Sequence changes in a minibinder against a grass thioredoxin domain-containing protein

The starting design was a 92-residue minibinder with four helices, modelled against a thioredoxin domain-containing protein from the grass family, Poaceae.

Starting design: PPTKEEIEEFNKFLKEMKKKKNPTVAELRKLIKMTLKIQYKMMQYMMSKMGGGGFFGFNFDNFDDDELDELLDELDEEALQEDAEPILKHIQ

Target: MSLTTNVDVFKPPRRGYYWSYYIITSSQELESALAQTYPVVLMFWASWNEPCRVMMRPFRAMAVAKRWAAIFCQVDVDKFKDIVERYRVEALPTFLLLKQGVEKGRVVGAKVADLRTIIMANI

The predicted pose of the binder on its target:
């Protein structure tokens, strides 16, 4: 009963998902996220890259702040080389903002302010 | 799934927050943190019921309590107020 009366406050803001932050484990998961009508922010990263580790916390904080409006995804470049090639990711970290499959912004490097700017402009 | 005690604690705190004219930054953070913890448990439960598959193989192990506190500390007051607004205005 208590859960029923408050379930709407926890409902996803967009149809089809309940959470806003994902670690991609397959190409199908990425394709499913990109097929959504929400903005998607991708972080291309690798565990061995120190700038990527530095950017993990700001990225997750932005996912919390925008959890009502966008999907945030981590893409491990060592596991998904075909995706890295498709989006022409040539340096780490790289962040892509996509709306309905169309790239609206790109940040190359550990540039928190630039990432925040493209997120605020497009979400 | 979230426990009955977690939901009751959230409802009690939410009721107190709705009475406040000017909630503090600390109070906003607490409300948002309680909401995130419940949302995370709901997501884990829903994912476990759907079974395997590509889209639902997401890893949610990255949120511990200390990390969540640190993430919320990075949000300024305006961001906290924007995040809390749907929670505070929701009436059921």
């Amino acid at each position: 009963m208590s859960l029923t009366t408050n379930v709407d406050v926890f409902k996803p803001p967009r149809r089809g998902y309940y959470w806003s932050y994902y670690i991609i484990t397959s190409s199908q998961e990425l394709e499913s996220a990109l097929a959504q009508t929400y903005p998607v922010v991708l972080m291309f990263w690798a565990s061995w890259n120190e700038p990527c580790r530095v950017m993990m916390r700001p990225f997750r904080a932005m996912a919390v702040a925008k959890r009502w409006a966008a999907i945030f995804c981590q893409v491990d470049v060592d596991k998904f080389k075909d995706i890295v090639e498709r989006y022409r990711v040539e340096a780490l970290p790289t962040f892509l903002l996509l709306k309905q499959g169309v790239e609206k912004g790109r940040v190359v490097g550990a540039k928190v302010a630039d990432l925040r700017t493209i997120i605020m402009a497009n979400i | 799934p979230p426990t009955k005690e977690e939901i009751e604690e959230f409802n009690k705190f939410l009721k107190e927050m709705k009475k406040k004219k000017n909630p503090t930054v600390a109070e906003l953070r607490k409300l948002i943190k309680m909401t995130l913890k419940i949302q995370y448990k709901m997501m884990q439960y829903m994912m476990s019921k759907m079974g395997g598959g590509g889209f639902f193989g997401f890893n949610f192990d990255n949120f511990d309590d200390d990390e969540l506190d640190e993430l919320l500390d990075e949000l300024d007051e305006e961001a906290l107020q924007e995040d809390a607004e749907p929670i505070l205005k929701h009436i059921q």

Target residues are always labelled as such here, and all others belong to the binder. Binder helix 2 lay against target F10, Y18 and W19, and the following loop ran past a strand at target Y22 and I23. Helix 3 met target R57, R60 and A61, while helix 4 reached target V9, R67 and W68.

All structures and mutation effects were inferred from computer predictions, and none was measured. Each variant was made from the best design so far and compared with it.

1. D61V/H90R was predicted to bind more tightly. In the loop, D61 had no steady partner, whereas V61 packed against target Y21 and I23 and made backbone hydrogen bonds to target W19 and Y21. Valine favors extended backbones, which may suit pairing with a strand. On helix 4, H90 had hydrogen-bonded to the backbone of target V9, and the longer R90 also bonded to that of target D8 and K11. Either mutation could have helped, and both were carried forward.

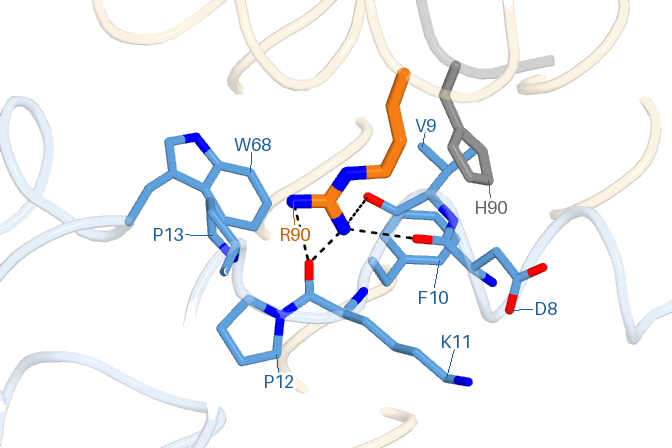
H90R is shown with the old side chain in gray, the new one in orange and target residues, including D8, V9 and K11, in blue. Only one of the repeated predictions is pictured each time, with dashes for its possible hydrogen bonds; the text counts only contacts that most of the models share.

2. N62D/E82L was predicted to bind more weakly and was dropped. Loop residue N62 had no steady contact, but E82 on helix 4 had formed a salt bridge with target K66. Leucine cannot supply that charge, although the variant could not be placed reliably enough to confirm this explanation.

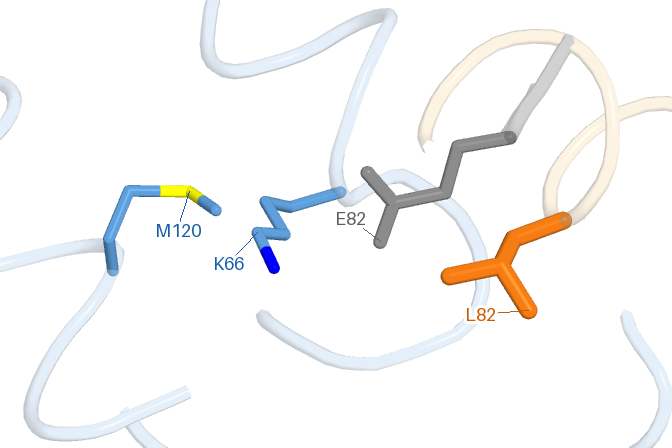
E82L is shown near target K66 and M120.

3. With E74K/I87V, predicted binding weakened, and neither mutation was kept. E74 on helix 3 had paired with target R57, and I87 on helix 4 had rested on target W68. Lysine might repel the arginine, but the new binding geometry was too uncertain to interpret.

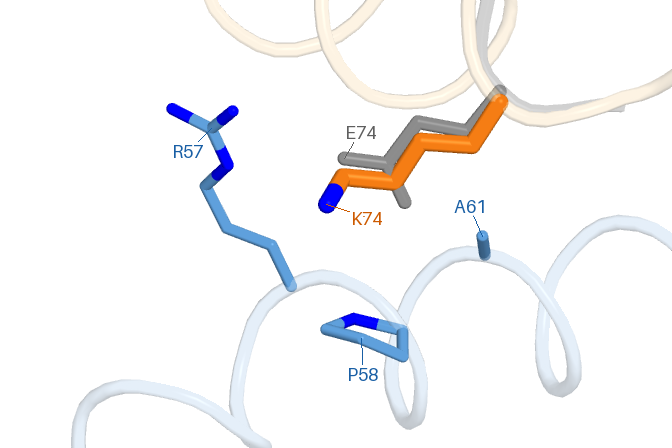
E74K is shown beside target R57, P58 and A61.

4. L71V/P86N was predicted to bind much more tightly and became the best design so far. On helix 3, the smaller V71 still touched target R60 and A61 but exchanged target R57 for target V64, perhaps fitting this helical surface better. On helix 4, N86 leaned on target W68 just as proline had. These modest differences do not explain so large a gain.

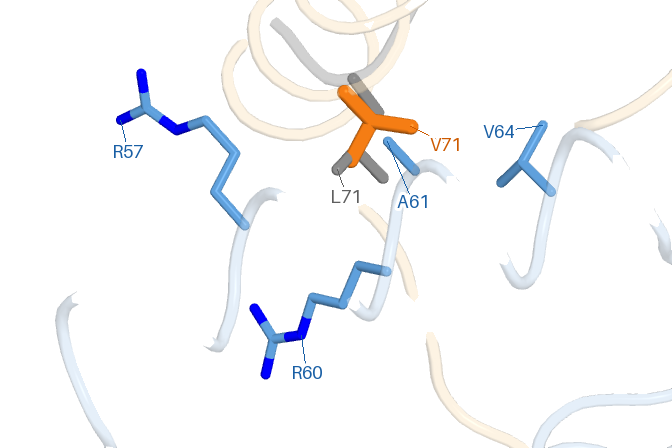
L71V is shown with target R57, R60, A61 and V64.

5. L75F tightened predicted binding and was kept. In the loop after helix 3, leucine had reached only target A61, while phenylalanine covered target A61, V64 and A65. These small side chains offer a shallow nonpolar patch that a broad ring probably buries more fully.

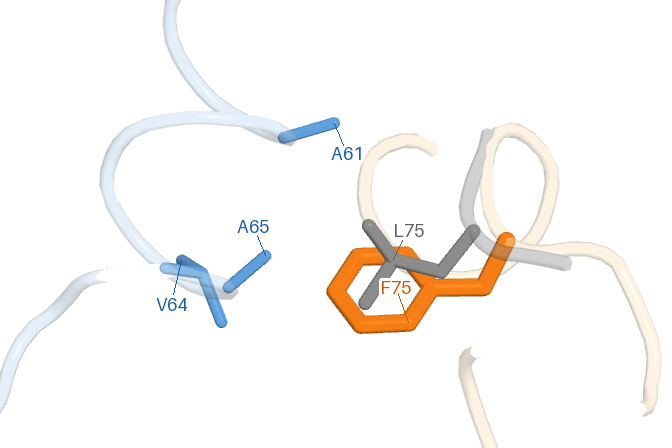
L75F is shown against target A61, V64 and A65.

6. Q39H/V61D was expected to bind more weakly and was set aside. On helix 2, H39 stayed against target W19 but lacked glutamine's hydrogen bond to target R67. Restoring D61 removed that position's strand contacts, and N59 lost its backbone pairing with target I23. Either mutation could account for the decline.

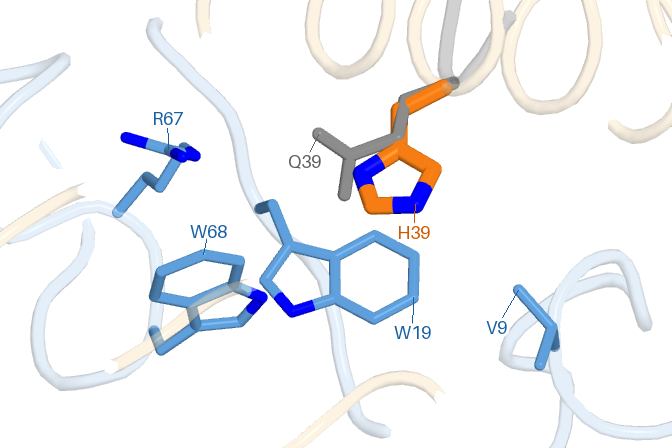
Q39H is shown among target V9, W19, R67 and W68.

7. For N11Y/D73Q, the prediction was weaker binding, so the pair was dropped. On helix 1, Y11 turned a glancing contact with target N6 into a hydrogen bond to its backbone. On helix 3, Q73 gave up aspartate's salt bridge with target R57, a loss that may have outweighed the new bond.

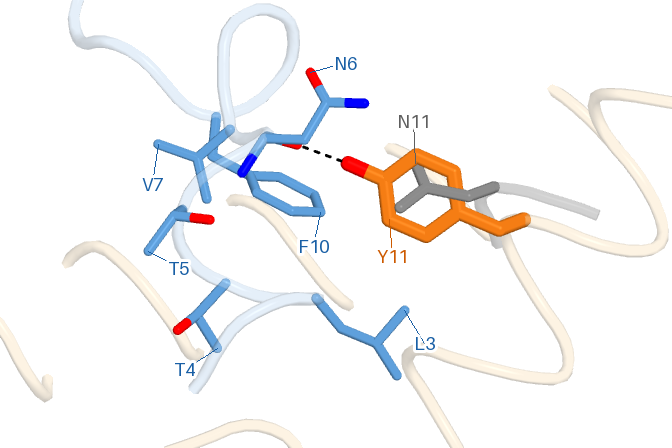
N11Y is shown near target L3, T4 and N6.

8. V71R/R90M was predicted to bind far more weakly and was rejected. V71 had nestled among target R60, A61 and V64, and R90 had lain against target W68. No dependable arrangement emerged, so crowding and charge repulsion at position 71 remained only plausible causes.

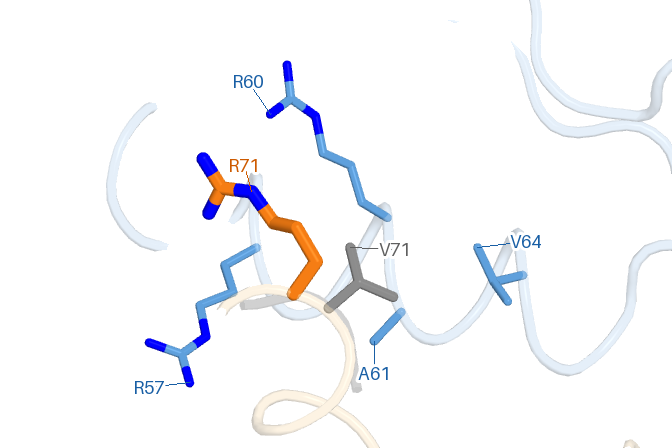
V71R is shown with the variant laid onto the earlier design's pose, beside target R57, R60, A61 and V64.

9. N11E/Q39N left predicted binding about the same and was not adopted. E11 lost the faint contact with target N6, and N39 moved from target W19 and R67 to target Y17 and Y18, hydrogen-bonding to the latter's backbone. The binder shifted, taking I38 and M42 off target F10, so gains and losses may have cancelled.

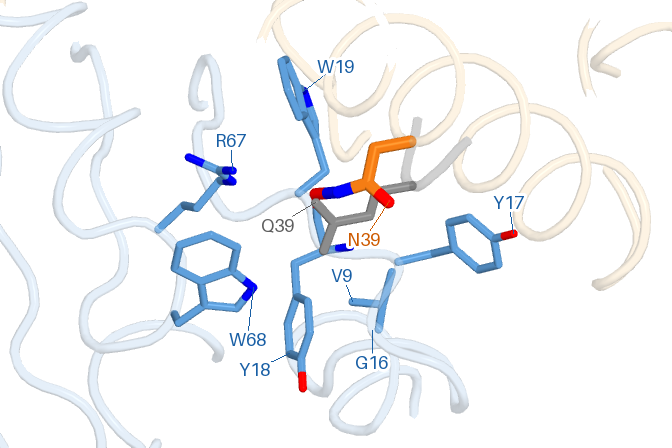
Q39N is shown with target Y17, Y18, W19 and R67.

10. F56G/I91Y was predicted to bind about as tightly as the best design so far, which stayed in place. Loop residue F56 had touched target Y18, and I91 on helix 4 had touched target V9. Neither replacement held a steady contact, suggesting that these interactions were dispensable here.

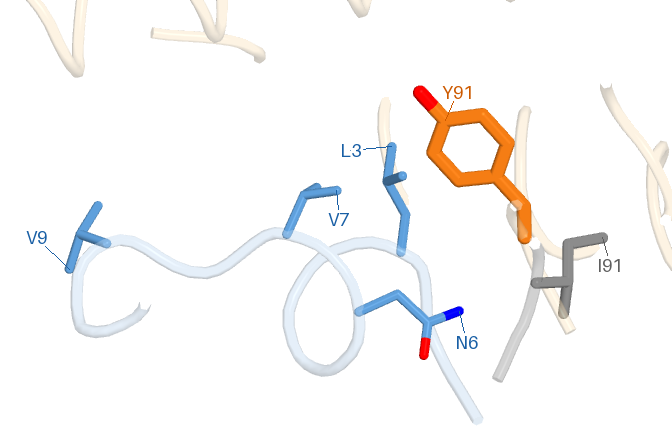
I91Y is shown near target L3, N6, V7 and V9.

11. F75R greatly weakened predicted binding and was discarded. Where the ring had spanned target A61, V64 and A65, arginine touched only the last. Together with the earlier leucine comparison, this suggested that the patch rewards broad hydrophobic coverage.

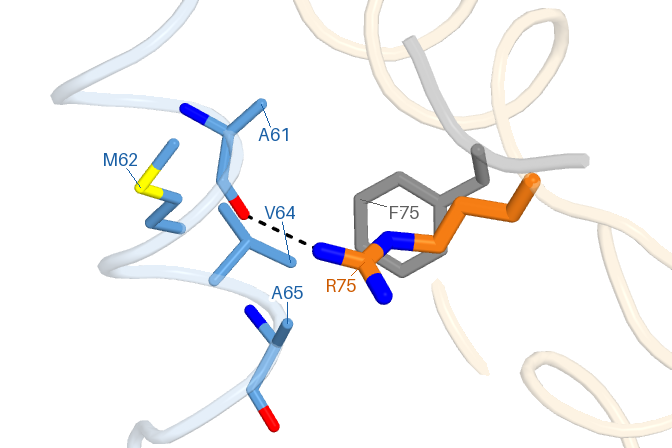
F75R is shown against target A61, V64 and A65.

12. F58Y/N59D was computed to bind more weakly and was not kept. F58 had rested on target Y22 and E29, but Y58 found no lasting partner. D59 only grazed target I23, with which N59 had paired backbone to backbone. The added hydroxyl, the new charge or both may have unsettled the loop.

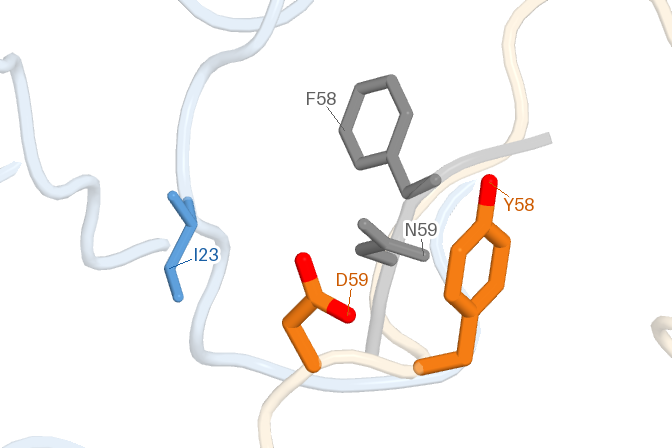
F58Y/N59D is shown near target I23, with the old binder laid onto the new pose.

13. D83M was predicted to bind much more weakly, so aspartate stayed. D83 on helix 4 had formed a salt bridge with target R67, whereas the uncharged methionine merely brushed target V64. Because this mutation came alone, it pointed to the charge pair as an important anchor.

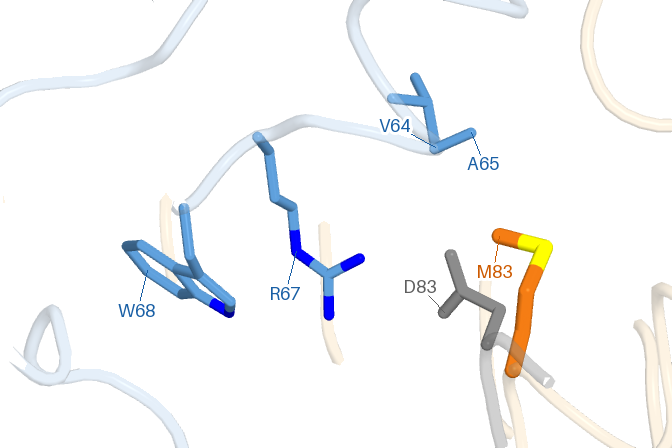
D83M is shown with target V64, A65, R67 and W68.

14. N11Q/T35F was predicted to bind more tightly, and both mutations were carried forward. N11 had scarcely reached target N6, while the longer Q11 hydrogen-bonded to the backbone of target M1 and L3 and lay against target S2 and L3. On helix 2, T35 had only skimmed target R67, but F35 packed against the rings of target F10 and W68. Both the hold on the target's N-terminus and the aromatic packing could have contributed.

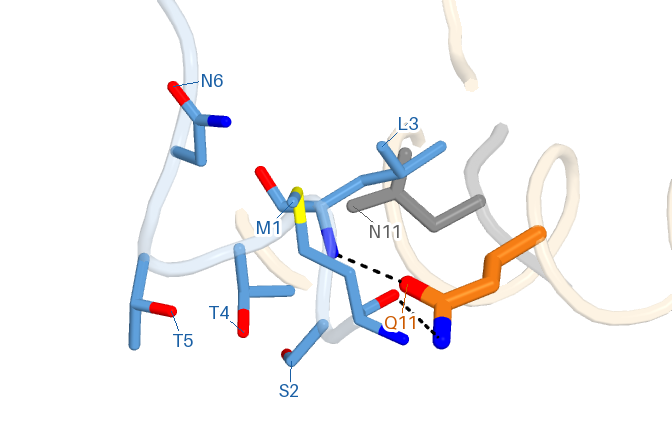
N11Q is shown alongside target M1 through N6.

15. Q39L weakened predicted binding and was dropped. Glutamine had hydrogen-bonded to target R67 and the backbone of target F10, whereas leucine kept only the packing against target W19. The binder shifted, and helix 1 lost contacts with target L3 and T4, suggesting that the amide helped set its orientation.

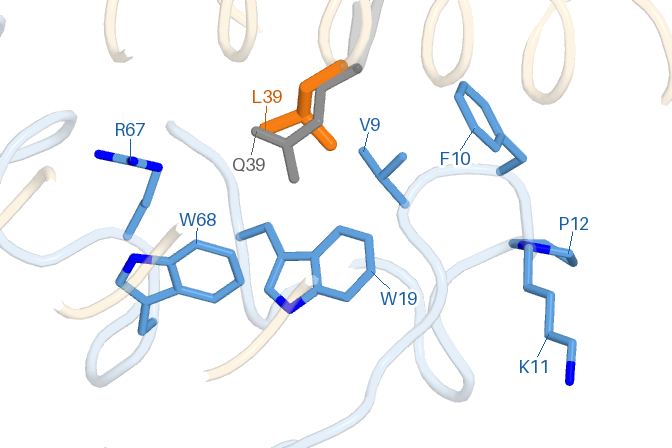
Q39L is shown among target F10, W19 and R67.

16. I38N/N59S was expected to bind more weakly and was set aside. On helix 2, N38 still touched target F10, though a polar amide probably suits that ring less well than isoleucine. S59 preserved the backbone pairing with target I23 but lost the hydrogen bonds to target T25 and E29. The two effects could not be separated.

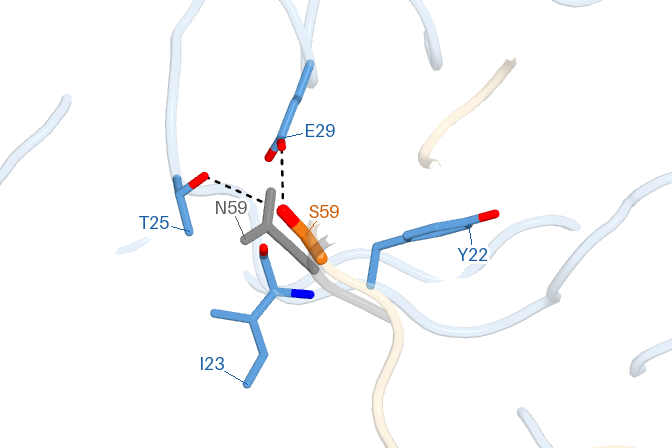
N59S is shown with target Y22, I23, T25 and E29.

17. With D83S, predicted binding became far weaker, and the mutation was rejected. Serine lost the salt bridge to target R67 and made no steady contact in its place. A small polar side chain apparently could not substitute for the negative charge.

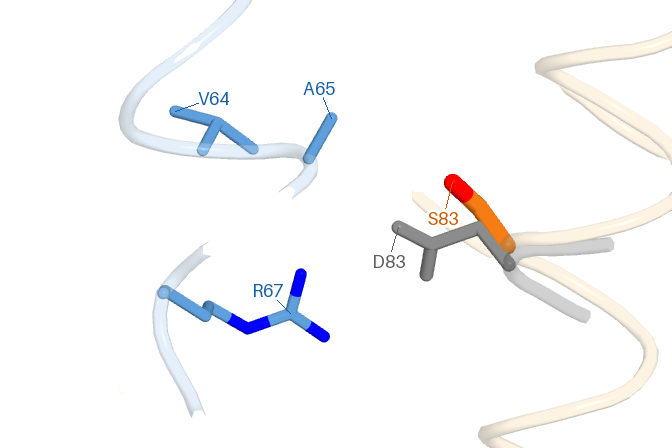
D83S is shown near target V64, A65 and R67.

18. D83F/I91F was predicted to bind much more weakly and was discarded. F83 lay against target V64 and R67 without a salt bridge, and position 91 moved from target L3 and V9 to target V9 and F10. Given the single mutations at position 83, the missing charge was the likelier cause.

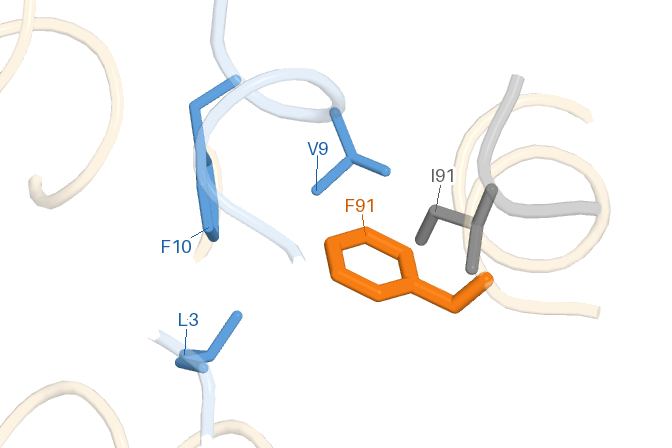
I91F is shown beside target L3, V9 and F10.

19. F55M/D83F sharply weakened predicted binding and was not kept. In the loop, M55 lost the contacts that F55 had made with target Q28 and S32. F83 again replaced the salt bridge with packing against target V64 and R67, which probably explained much of the decline and left the effect of F55M unresolved.

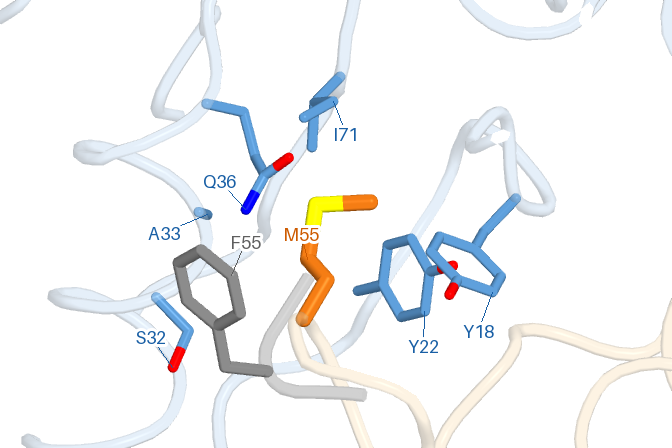
F55M is shown near target Y18, Y22 and S32, with the old binder laid onto the new pose.

The best design overall was variant 14, which carried N11Q/T35F/D61V/L71V/L75F/P86N/H90R. It was predicted to bind much more tightly than the starting design, and its interface was modelled with confidence.

Final design: PPTKEEIEEFQKFLKEMKKKKNPTVAELRKLIKMFLKIQYKMMQYMMSKMGGGGFFGFNFVNFDDDELDEVLDEFDEEALQEDAENILKRIQ

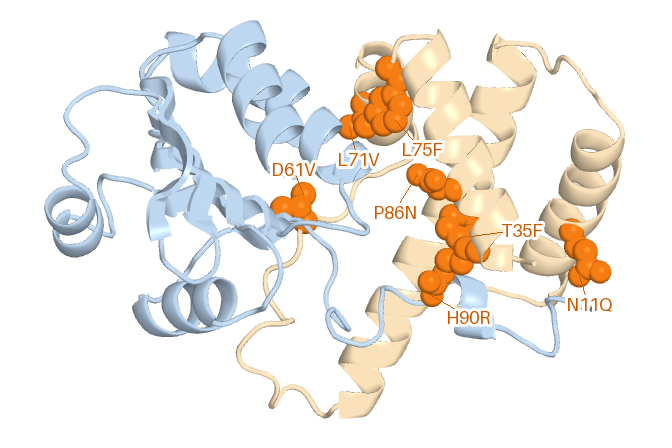
The whole final complex is shown with the target in pale blue, the binder in pale orange and the side chains that differ from the start as orange spheres.

Against this target, the predictions most clearly favored aspartate at position 83, opposite target R67, and phenylalanine at 75, over target A61, V64 and A65. They also favored a hydrogen-bonding amide at 39, where glutamine outperformed leucine and a variant containing asparagine held level.

Paired mutations gave less certain support for valine at 61 and asparagine at 59 along the target strand, compact valine at 71, and acidic residues at 73 and 74 facing target R57. The same caution applied to hydrophobic residues at 35 and 38 against target F10, and to Q11 and R90 bonding to the target's N-terminal backbone. N86 arrived with a large gain but had no clear role of its own. The changes to avoid, by these predictions, were removing acids that pair with the target's basic residues, putting arginine on its nonpolar helical patch, and loosening the loop from its strand.